# Nanobody swaps against an SCP2 domain

An arginine projecting from a loop, close to two aspartates on strands, marked this site on an SCP2 sterol-binding domain-containing protein from Streptomyces. The binder was a nanobody, numbered here sequentially rather than by an antibody scheme. All structures and outcomes were model predictions, untested by experiment.

Target: MALAETMKALQNKFNPSAAVGQDVTLGFDVLDEQAGGGKDYCLVIKDGSCDLREGRPPKPTCRFTMGSGLLEQIVAGRTDVAKEYKRNNVQARGDLAMLVKFGEFFPA

Starting nanobody: QVQLQESGGGLVQAGGSLRLSCAKSGRFSFIRAMGWFRQAPGKEREFVAAIDKKDGRTNYADSVKGRFTILRDKGMNTAYLQMNSLEPEDTAVYYCAAGPRRYTDEEYVLFWGQGTQVTVSS

Predicted starting complex, target first:
């Protein structure tokens, strides 16, 4: 699955009820181990909406770094971002409460 | 998590040499590069050198090319910065950096050391 499609699929799983009163930006630094590069996306979550943008936000609430294959597994509901953080497969910088909030915003 | 510990900083006369070491401990699946940045008093932190884990390719800031050499051990648990022909403008706190890419942009650095002071006197 192309990375843009994976991010769109993640956006489509968004639960607006979980985001009432929220104003957060989640950054995604998504790595492609085979190519040695990657691509940045962000999800801007405000008052029950979730806007997907390309690019690296300057001051995200939290930035997640992970491989694209792992992101696909998370979007598919086969694992979660908090579990993979504990396994050293996800790096998170910023407000680490977002590790738990991620599953509330994007339920399996 | 990954932790980085620098050593080897100190005071040296112009024209002299120092070797910095950075020990990496802990784990992260996507550590592909280690490198060095530096920050002189009153200036922004700037890129110095980086080395790639897989292919050993290096990048250097123009201001240090030919004088500095970045090295690593095979597991990339330790990176080194050999600094030759030191000049007073090389005076700075030197920071070890690690992350998933050999980028010169510090925005993509995931893990930083605490820094080690290098002072070059005339």
């Amino acid at each position: 699955m192309a990375l843009a499609e994976t991010m769109k699929a993640l956006q489509n799983k968004f639960n607006p009820s979980a985001a009432v009163g929220q104003d957060v930006t989640l950054g995604f630094d998504v790595l492609d181990e085979q190519a040695g590069g990657g691509k940045d996306y962000c999800l801007v979550i405000k008052d029950g909406s979730c806007d997907l943008r390309e690019g690296r936000p300057p001051k995200p609430t939290c930035r997640f770094t992970m491989g694209s294959g792992l992101l696909e597994q998370i979007v598919a509901g086969r694992t979660d971002v908090a579990k993979e953080y504990k396994r050293n497969n996800v790096q998170a910088r910023g407000d680490l409460a977002m590790l738990v909030k991620f599953g509330e915003f994007f339920p399996a | 998590q990954v932790q980085l510990q620098e050593s080897g900083g100190g005071l040296v006369q112009a024209g002299g040499s120092l070797r910095l070491s950075c020990a990496k401990s802990g784990r992260f699946s996507f550590i592909r590069a280690m490198g060095w940045f530096r920050q002189a008093p009153g200036k922004e932190r700037e890129f110095v050198a980086a080395i790639d884990k897989k292919d050993g390719r290096t990048n250097y800031a123009d201001s240090v090319k030919g004088r500095f050499t970045i090295l690593r051990d095979k597991g990339m648990n330790t990176a080194y910065l050999q600094m030759n022909s030191l000049e007073p403008e090389d005076t700075a706190v030197y920071y070890c950096a690690a992350g998933p890419r050999r980028y010169t942009d510090e925005e993509y650095v995931l893990f930083w050391g605490q820094g080690t002071q290098v002072t070059v006197s005339s």

Initially, the binder's CDR1 loop lay against target Leu31, Glu33, Met66, Gly67 and Asn88 through Gln91. Its CDR3 loop reached target Asp29, Leu31, Arg56, Thr65, Gln91 and Arg93. Each variant was made from, and compared with, the best design so far.

## Tyrosine 108 to phenylalanine

This CDR3 swap was predicted to impair binding. Tyr108 had rested against target Arg56, whereas the variant could not be placed reliably. Only a hydroxyl was removed, suggesting that it mattered, though the starting contacts did not show why.

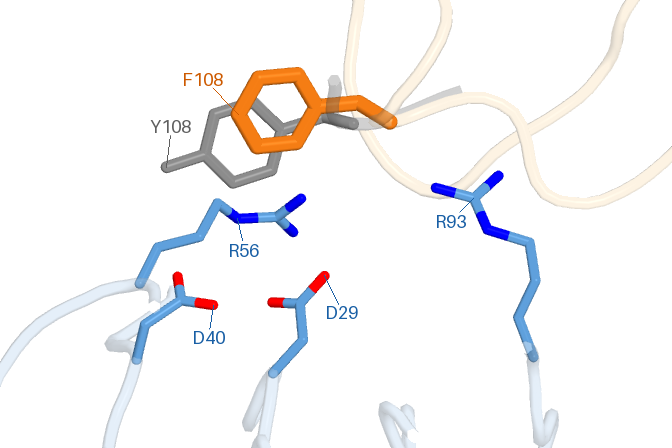
Tyrosine 108 to phenylalanine (old side chain gray, new orange), with target Asp29, Asp40, Arg56 and Arg93 in blue. Here and below, any dashes link polar atoms that lie close in one sampled model; the discussion ignores those that don't recur across predictions.

## Serine 29 to arginine, phenylalanine 30 to tyrosine

These CDR1 swaps left predicted binding about level. Arg29 traded serine's hydrogen bonds with target Asn88 and Asn89 for a salt bridge to Glu33. Tyr30 kept the ring's packing and added hydrogen bonds to target Glu33 and the Gly67 backbone. Gains and losses may have cancelled.

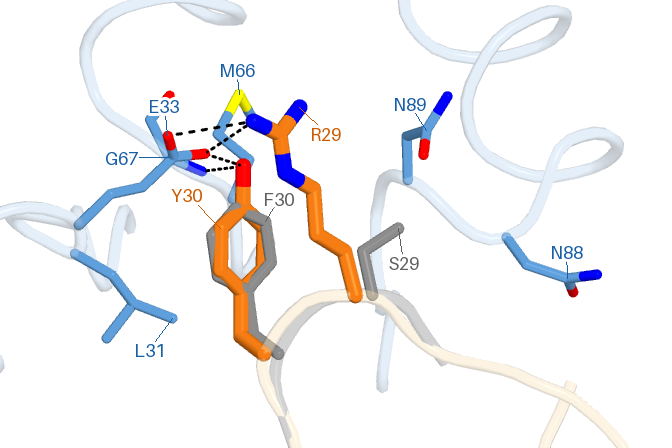
Serine 29 to arginine and phenylalanine 30 to tyrosine, with target Glu33, Gly67, Asn88 and Asn89.

## Arginine 101 to aspartate

The calculation was roughly indifferent to this CDR3 charge reversal. Arg101 had formed a salt bridge with target Asp29, which aspartate could not replace. The variant's placement was uncertain, leaving the tie unexplained, and the starting design stayed.

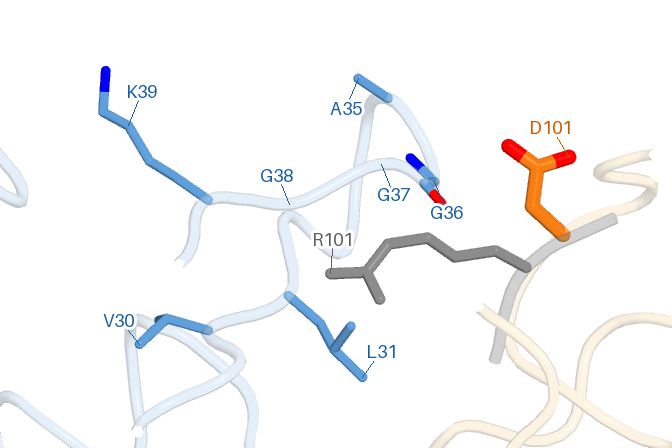
Arginine 101 to aspartate, with target Leu31 and Ala35 through Lys39.

## Phenylalanine 30 to tyrosine, alanine 33 to tyrosine

This CDR1 pair was predicted to improve binding greatly, and both swaps were carried forward. Tyr30 still lay against target Leu31, Glu33, Met66 and Gly67, but also reached Asn89 and hydrogen-bonded to Glu33. Tyr33 only grazed target Gly36, where alanine had made no lasting contact. Elsewhere, binder Arg27 gained packing against target Asn88.

Neither swap could take sole credit. Tyr30 had already appeared in a neutral variant, so Tyr33 may have helped indirectly, perhaps by shaping the loops.

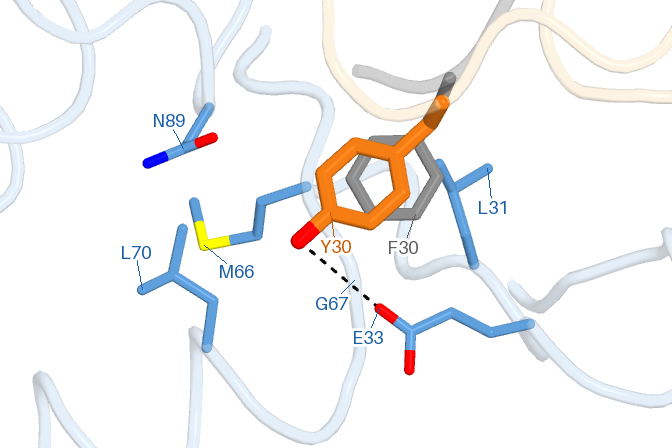
Phenylalanine 30 to tyrosine, with target Leu31, Glu33, Met66, Gly67 and Asn89.

## Tyrosine 33 to threonine, tyrosine 108 to isoleucine

The calculation strongly disfavored this pair and found no dependable binding arrangement. In the best design so far, Tyr108 hydrogen-bonded to target Asp40 while lying against Arg56. Isoleucine offered neither hydroxyl nor flat ring, but shrinking Tyr33, beside target Gly36, could also have contributed.

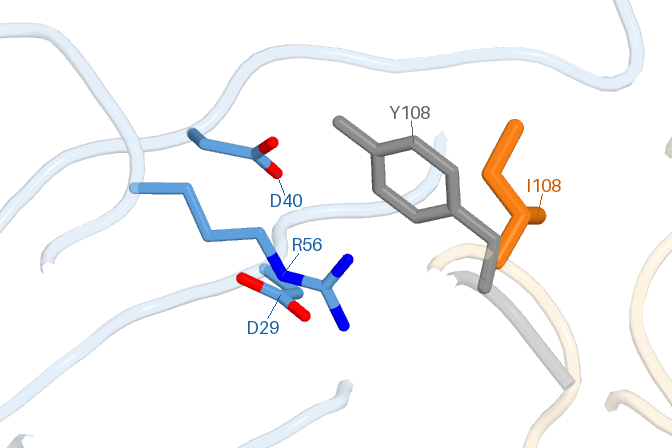
Tyrosine 108 to isoleucine, with target Asp29, Asp40 and Arg56.

## Arginine 27 to proline, glutamate 107 to glutamine

Together these were predicted to impair binding severely. In CDR1, Pro27 still touched target Asn88. In CDR3, neutral Gln107 kept a backbone hydrogen bond to target Arg56 but lost glutamate's salt bridge and packing. Either the missing charge or proline's backbone constraint could have been responsible.

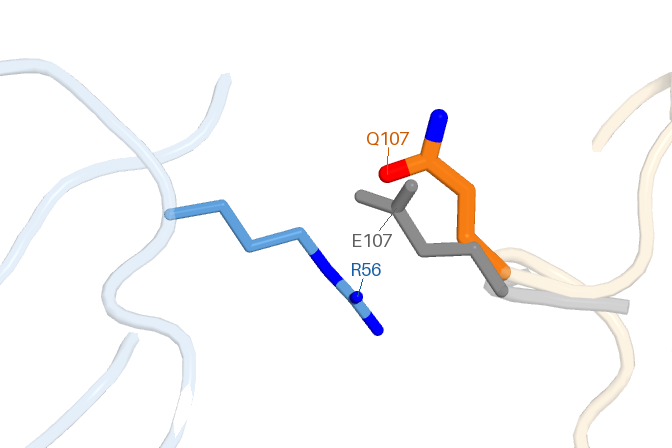
Glutamate 107 to glutamine, with target Arg56.

## Serine 29 to arginine

Alone, this swap made little difference to predicted binding and was not kept. Arg29 retained the backbone-to-backbone hydrogen bond with target Asn88 and the packing on Asn89, while serine's other hydrogen bonds disappeared. The serine hydroxyl therefore seemed dispensable.

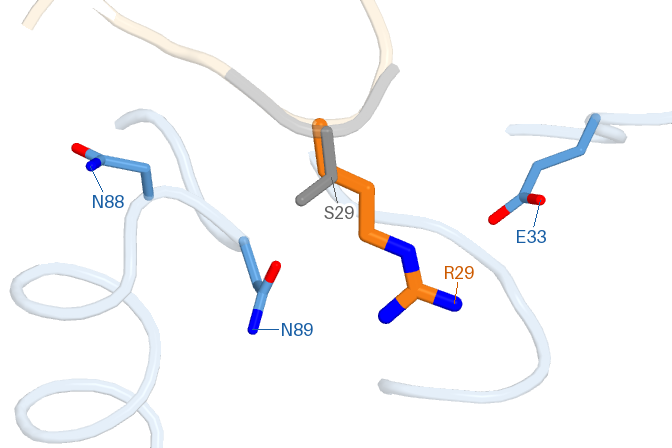
Serine 29 to arginine, with target Glu33, Asn88 and Asn89.

## Tyrosine 30 to glycine

Removing this side chain was heavily disfavored by the calculation. Gly30 merely brushed target Leu31, giving up the hydrogen bond to Glu33 and the packing across Glu33, Met66, Gly67 and Asn89. As a single swap, it suggested that this patch needed a bulky group to cover it.

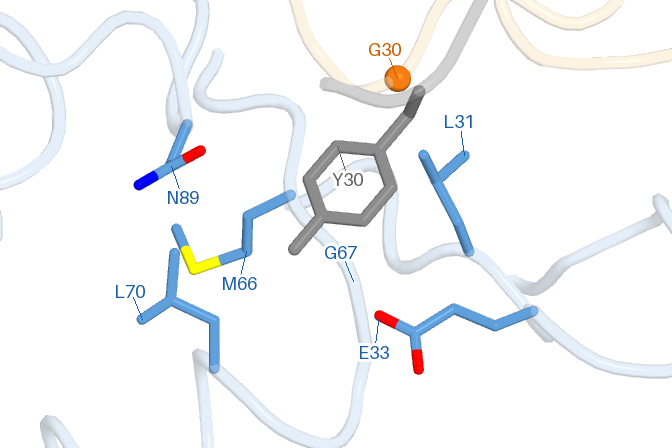
Tyrosine 30 to glycine, with target Leu31, Glu33, Met66, Gly67 and Asn89.

## Serine 29 to arginine, tyrosine 30 to glycine

This combination was predicted to impair binding sharply. No trustworthy complex emerged to replace the old contacts around target Leu31, Glu33 and Asn88. Given the two single swaps, the missing ring was the likely cause.

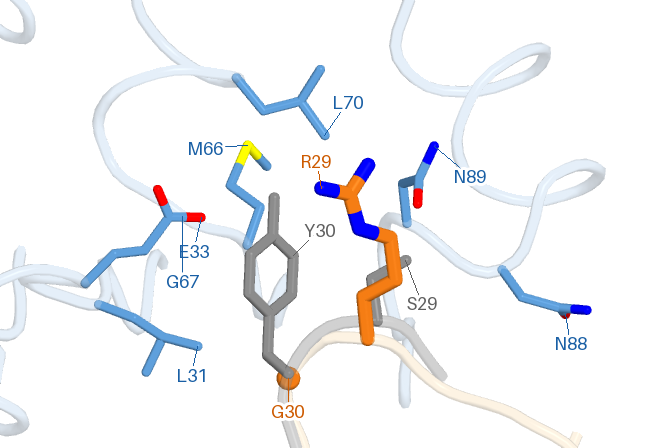
Serine 29 to arginine and tyrosine 30 to glycine, with target Leu31, Glu33, Asn88 and Asn89.

## Glutamate 107 to aspartate, phenylalanine 111 to leucine

The calculation strongly disfavored these conservative CDR3 swaps. Asp107 preserved the salt bridge to target Arg56, but its backbone bonded to target Arg63 and Arg93 instead. Leu111 lost the ring's contact with target Gln91, and binder Phe28 left target Val90. Shorter side chains may have shifted the fit even with charge conserved.

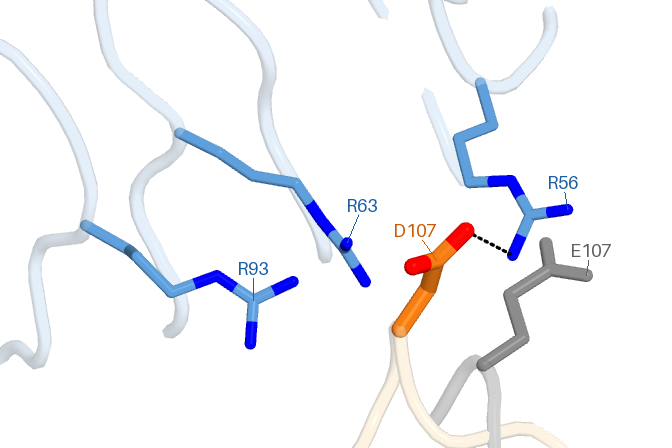
Glutamate 107 to aspartate, with target Arg56, Arg63 and Arg93.

## Arginine 102 to threonine, tyrosine 108 to glutamate

Predicted binding was much impaired by this CDR3 pair. Thr102 lost arginine's faint contact with target Gly36. Glu108 gained a salt bridge to target Arg56 but surrendered the ring packing and the Asp40 hydrogen bond. An acid near the target's aspartates may have been costly, though neither swap was isolated.

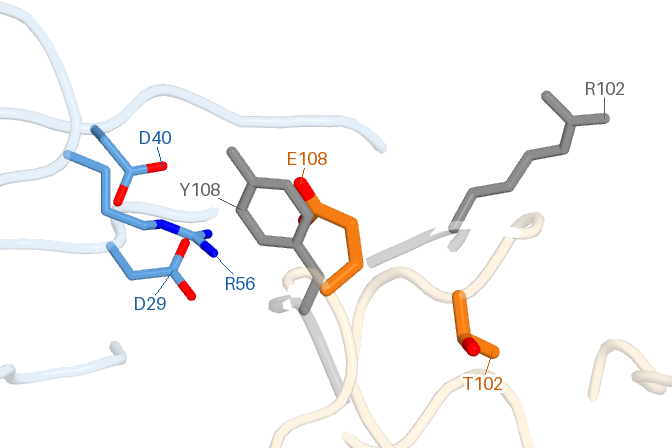
Arginine 102 to threonine and tyrosine 108 to glutamate, with target Asp29, Asp40 and Arg56.

## Tyrosine 33 to isoleucine, leucine 110 to phenylalanine

These swaps were markedly disfavored, and the modelled position of the binder became unreliable. Leu110 in CDR3 had fitted against target Thr65 and Gln91, its backbone bonded to Arg93. A rigid ring might have crowded that spot, or losing Tyr33 might have unsettled the loops.

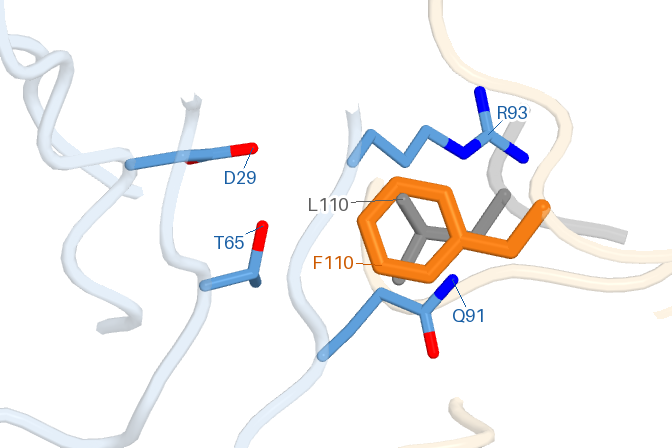
Leucine 110 to phenylalanine, with target Thr65, Gln91 and Arg93.

## Phenylalanine 28 to glycine

This CDR1 swap was predicted to impair binding greatly. Phe28 had covered target Thr65, Asn89, Val90 and Gln91, and without it no convincing complex was found. Glycine probably both uncovered that surface and loosened the loop.

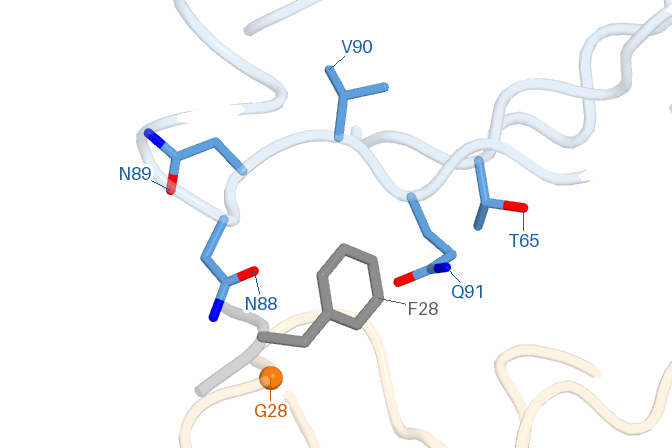
Phenylalanine 28 to glycine, with target Thr65 and Asn88 through Gln91.

## Proline 100 to serine

The calculation strongly favored this CDR3 swap, which joined the best design so far. Ser100 touched target Leu31 just as proline had, so the differences lay elsewhere. Binder Tyr108 gained packing on target Asp40, Leu110 added a backbone hydrogen bond to target Gln91, and Arg101 no longer sat close to the like-charged target Arg56. Releasing proline's constraint plausibly let the loop settle better.

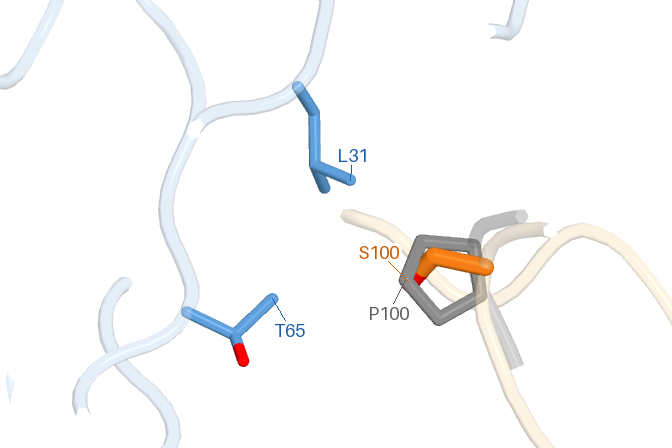
Proline 100 to serine, with target Leu31 and Thr65.

## Tyrosine 108 to tryptophan, phenylalanine 111 to leucine

A large impairment of binding was predicted for this pair, whose placement remained uncertain. Tryptophan was bulkier and lacked the hydroxyl that had been available to target Asp40, while leucine removed the ring beside target Gln91. Their effects could not be separated.

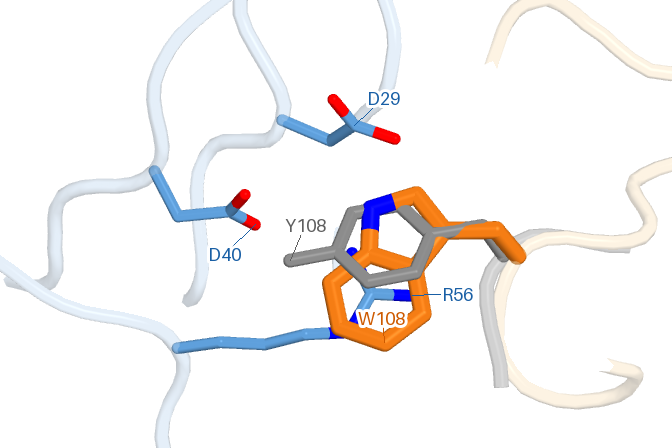
Tyrosine 108 to tryptophan, with target Asp29, Asp40 and Arg56.

## Tyrosine 30 to glutamate, arginine 101 to asparagine

These swaps were heavily disfavored by the calculation. Glu30 kept only the target Leu31 contact and brought negative charge near Glu33. Arg101 had by now been bridging target Asp29 and Asp40 and bonding to the Gly38 backbone, whereas the shorter, neutral Asn101 just skimmed Leu31 and Gly37. A new salt bridge from binder Arg102 to target Asp40 evidently did not compensate.

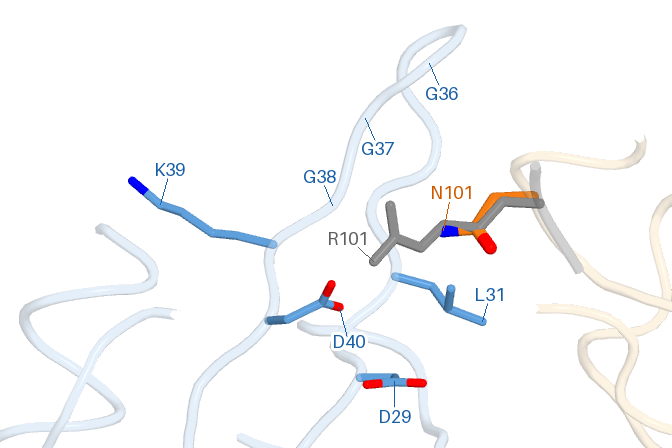
Arginine 101 to asparagine, with target Asp29, Leu31, Gly37, Gly38 and Asp40.

## Tyrosine 30 to arginine, tyrosine 108 to aspartate

This pair was predicted to impair binding substantially. Arg30 formed a salt bridge with target Glu33, and Asp108 formed one with target Arg56. However, most of the tyrosines' packing and both their hydrogen bonds vanished. Complementary charges seemed a poor exchange for two fitted rings.

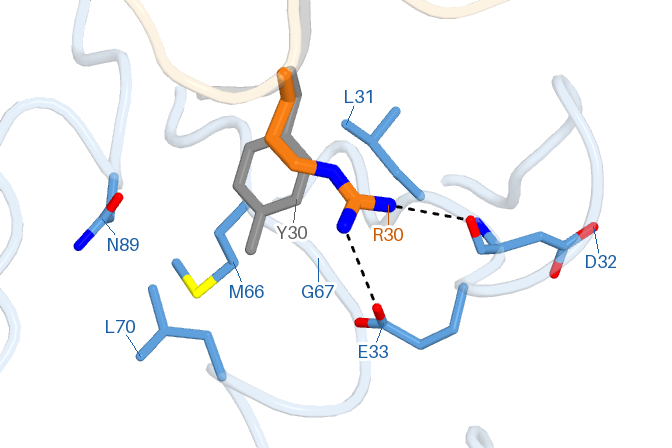
Tyrosine 30 to arginine, with target Leu31, Glu33, Met66, Gly67 and Asn89.

## Tyrosine 108 to arginine

The calculation disfavored this swap. Arg108 made salt bridges with target Asp29 and Asp40 but lay against the positive Arg56, and binder Tyr30 lost its hydrogen bond to target Glu33. With both charges nearby on the target, a neutral, polar ring apparently suited this position better.

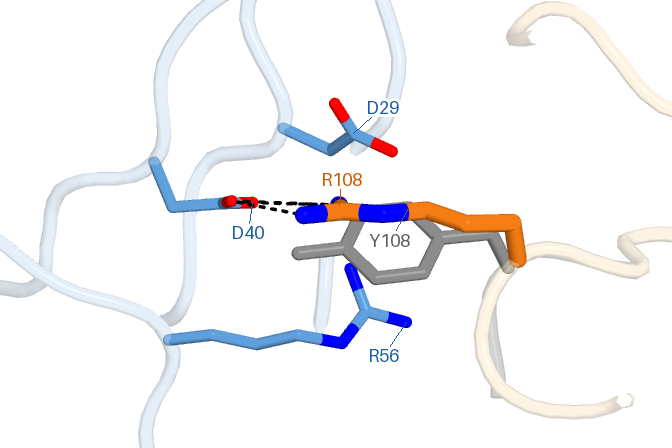
Tyrosine 108 to arginine, with target Asp29, Asp40 and Arg56.

## What the target asked of a binder

The best design overall combined phenylalanine 30 to tyrosine, alanine 33 to tyrosine and proline 100 to serine. It had a confidently modelled interface and was predicted to bind far better than the start.

Final nanobody: QVQLQESGGGLVQAGGSLRLSCAKSGRFSYIRYMGWFRQAPGKEREFVAAIDKKDGRTNYADSVKGRFTILRDKGMNTAYLQMNSLEPEDTAVYYCAAGSRRYTDEEYVLFWGQGTQVTVSS

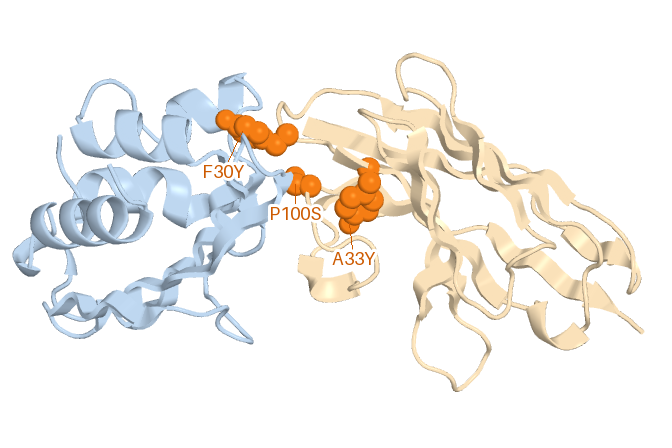
The final complex, with the target pale blue, the binder pale orange and the changed side chains as orange spheres.

In CDR1, the predictions favored two aromatic side chains: Phe28 over target Asn89 through Gln91, and Tyr30 across target Leu31, Glu33, Met66 and Gly67. Binder position 29 accepted serine or arginine. Tyr33 accompanied a large gain, though its role remained unclear.

In CDR3, they favored serine over proline at 100, and tyrosine at 108, where it met both target Asp40 and Arg56. Arg101 complemented target Asp29 and Asp40, although its early replacement was neutral. Leu110 and Phe111 supplied nonpolar packing on target Gln91, and Glu107 ended with only a backbone bond to target Arg56. These three were changed only in pairs, so the case for keeping them was less direct.

The predictions argued against glycine at 28 or 30, against even close substitutes for Tyr108, and against trading a well-seated ring for a salt bridge.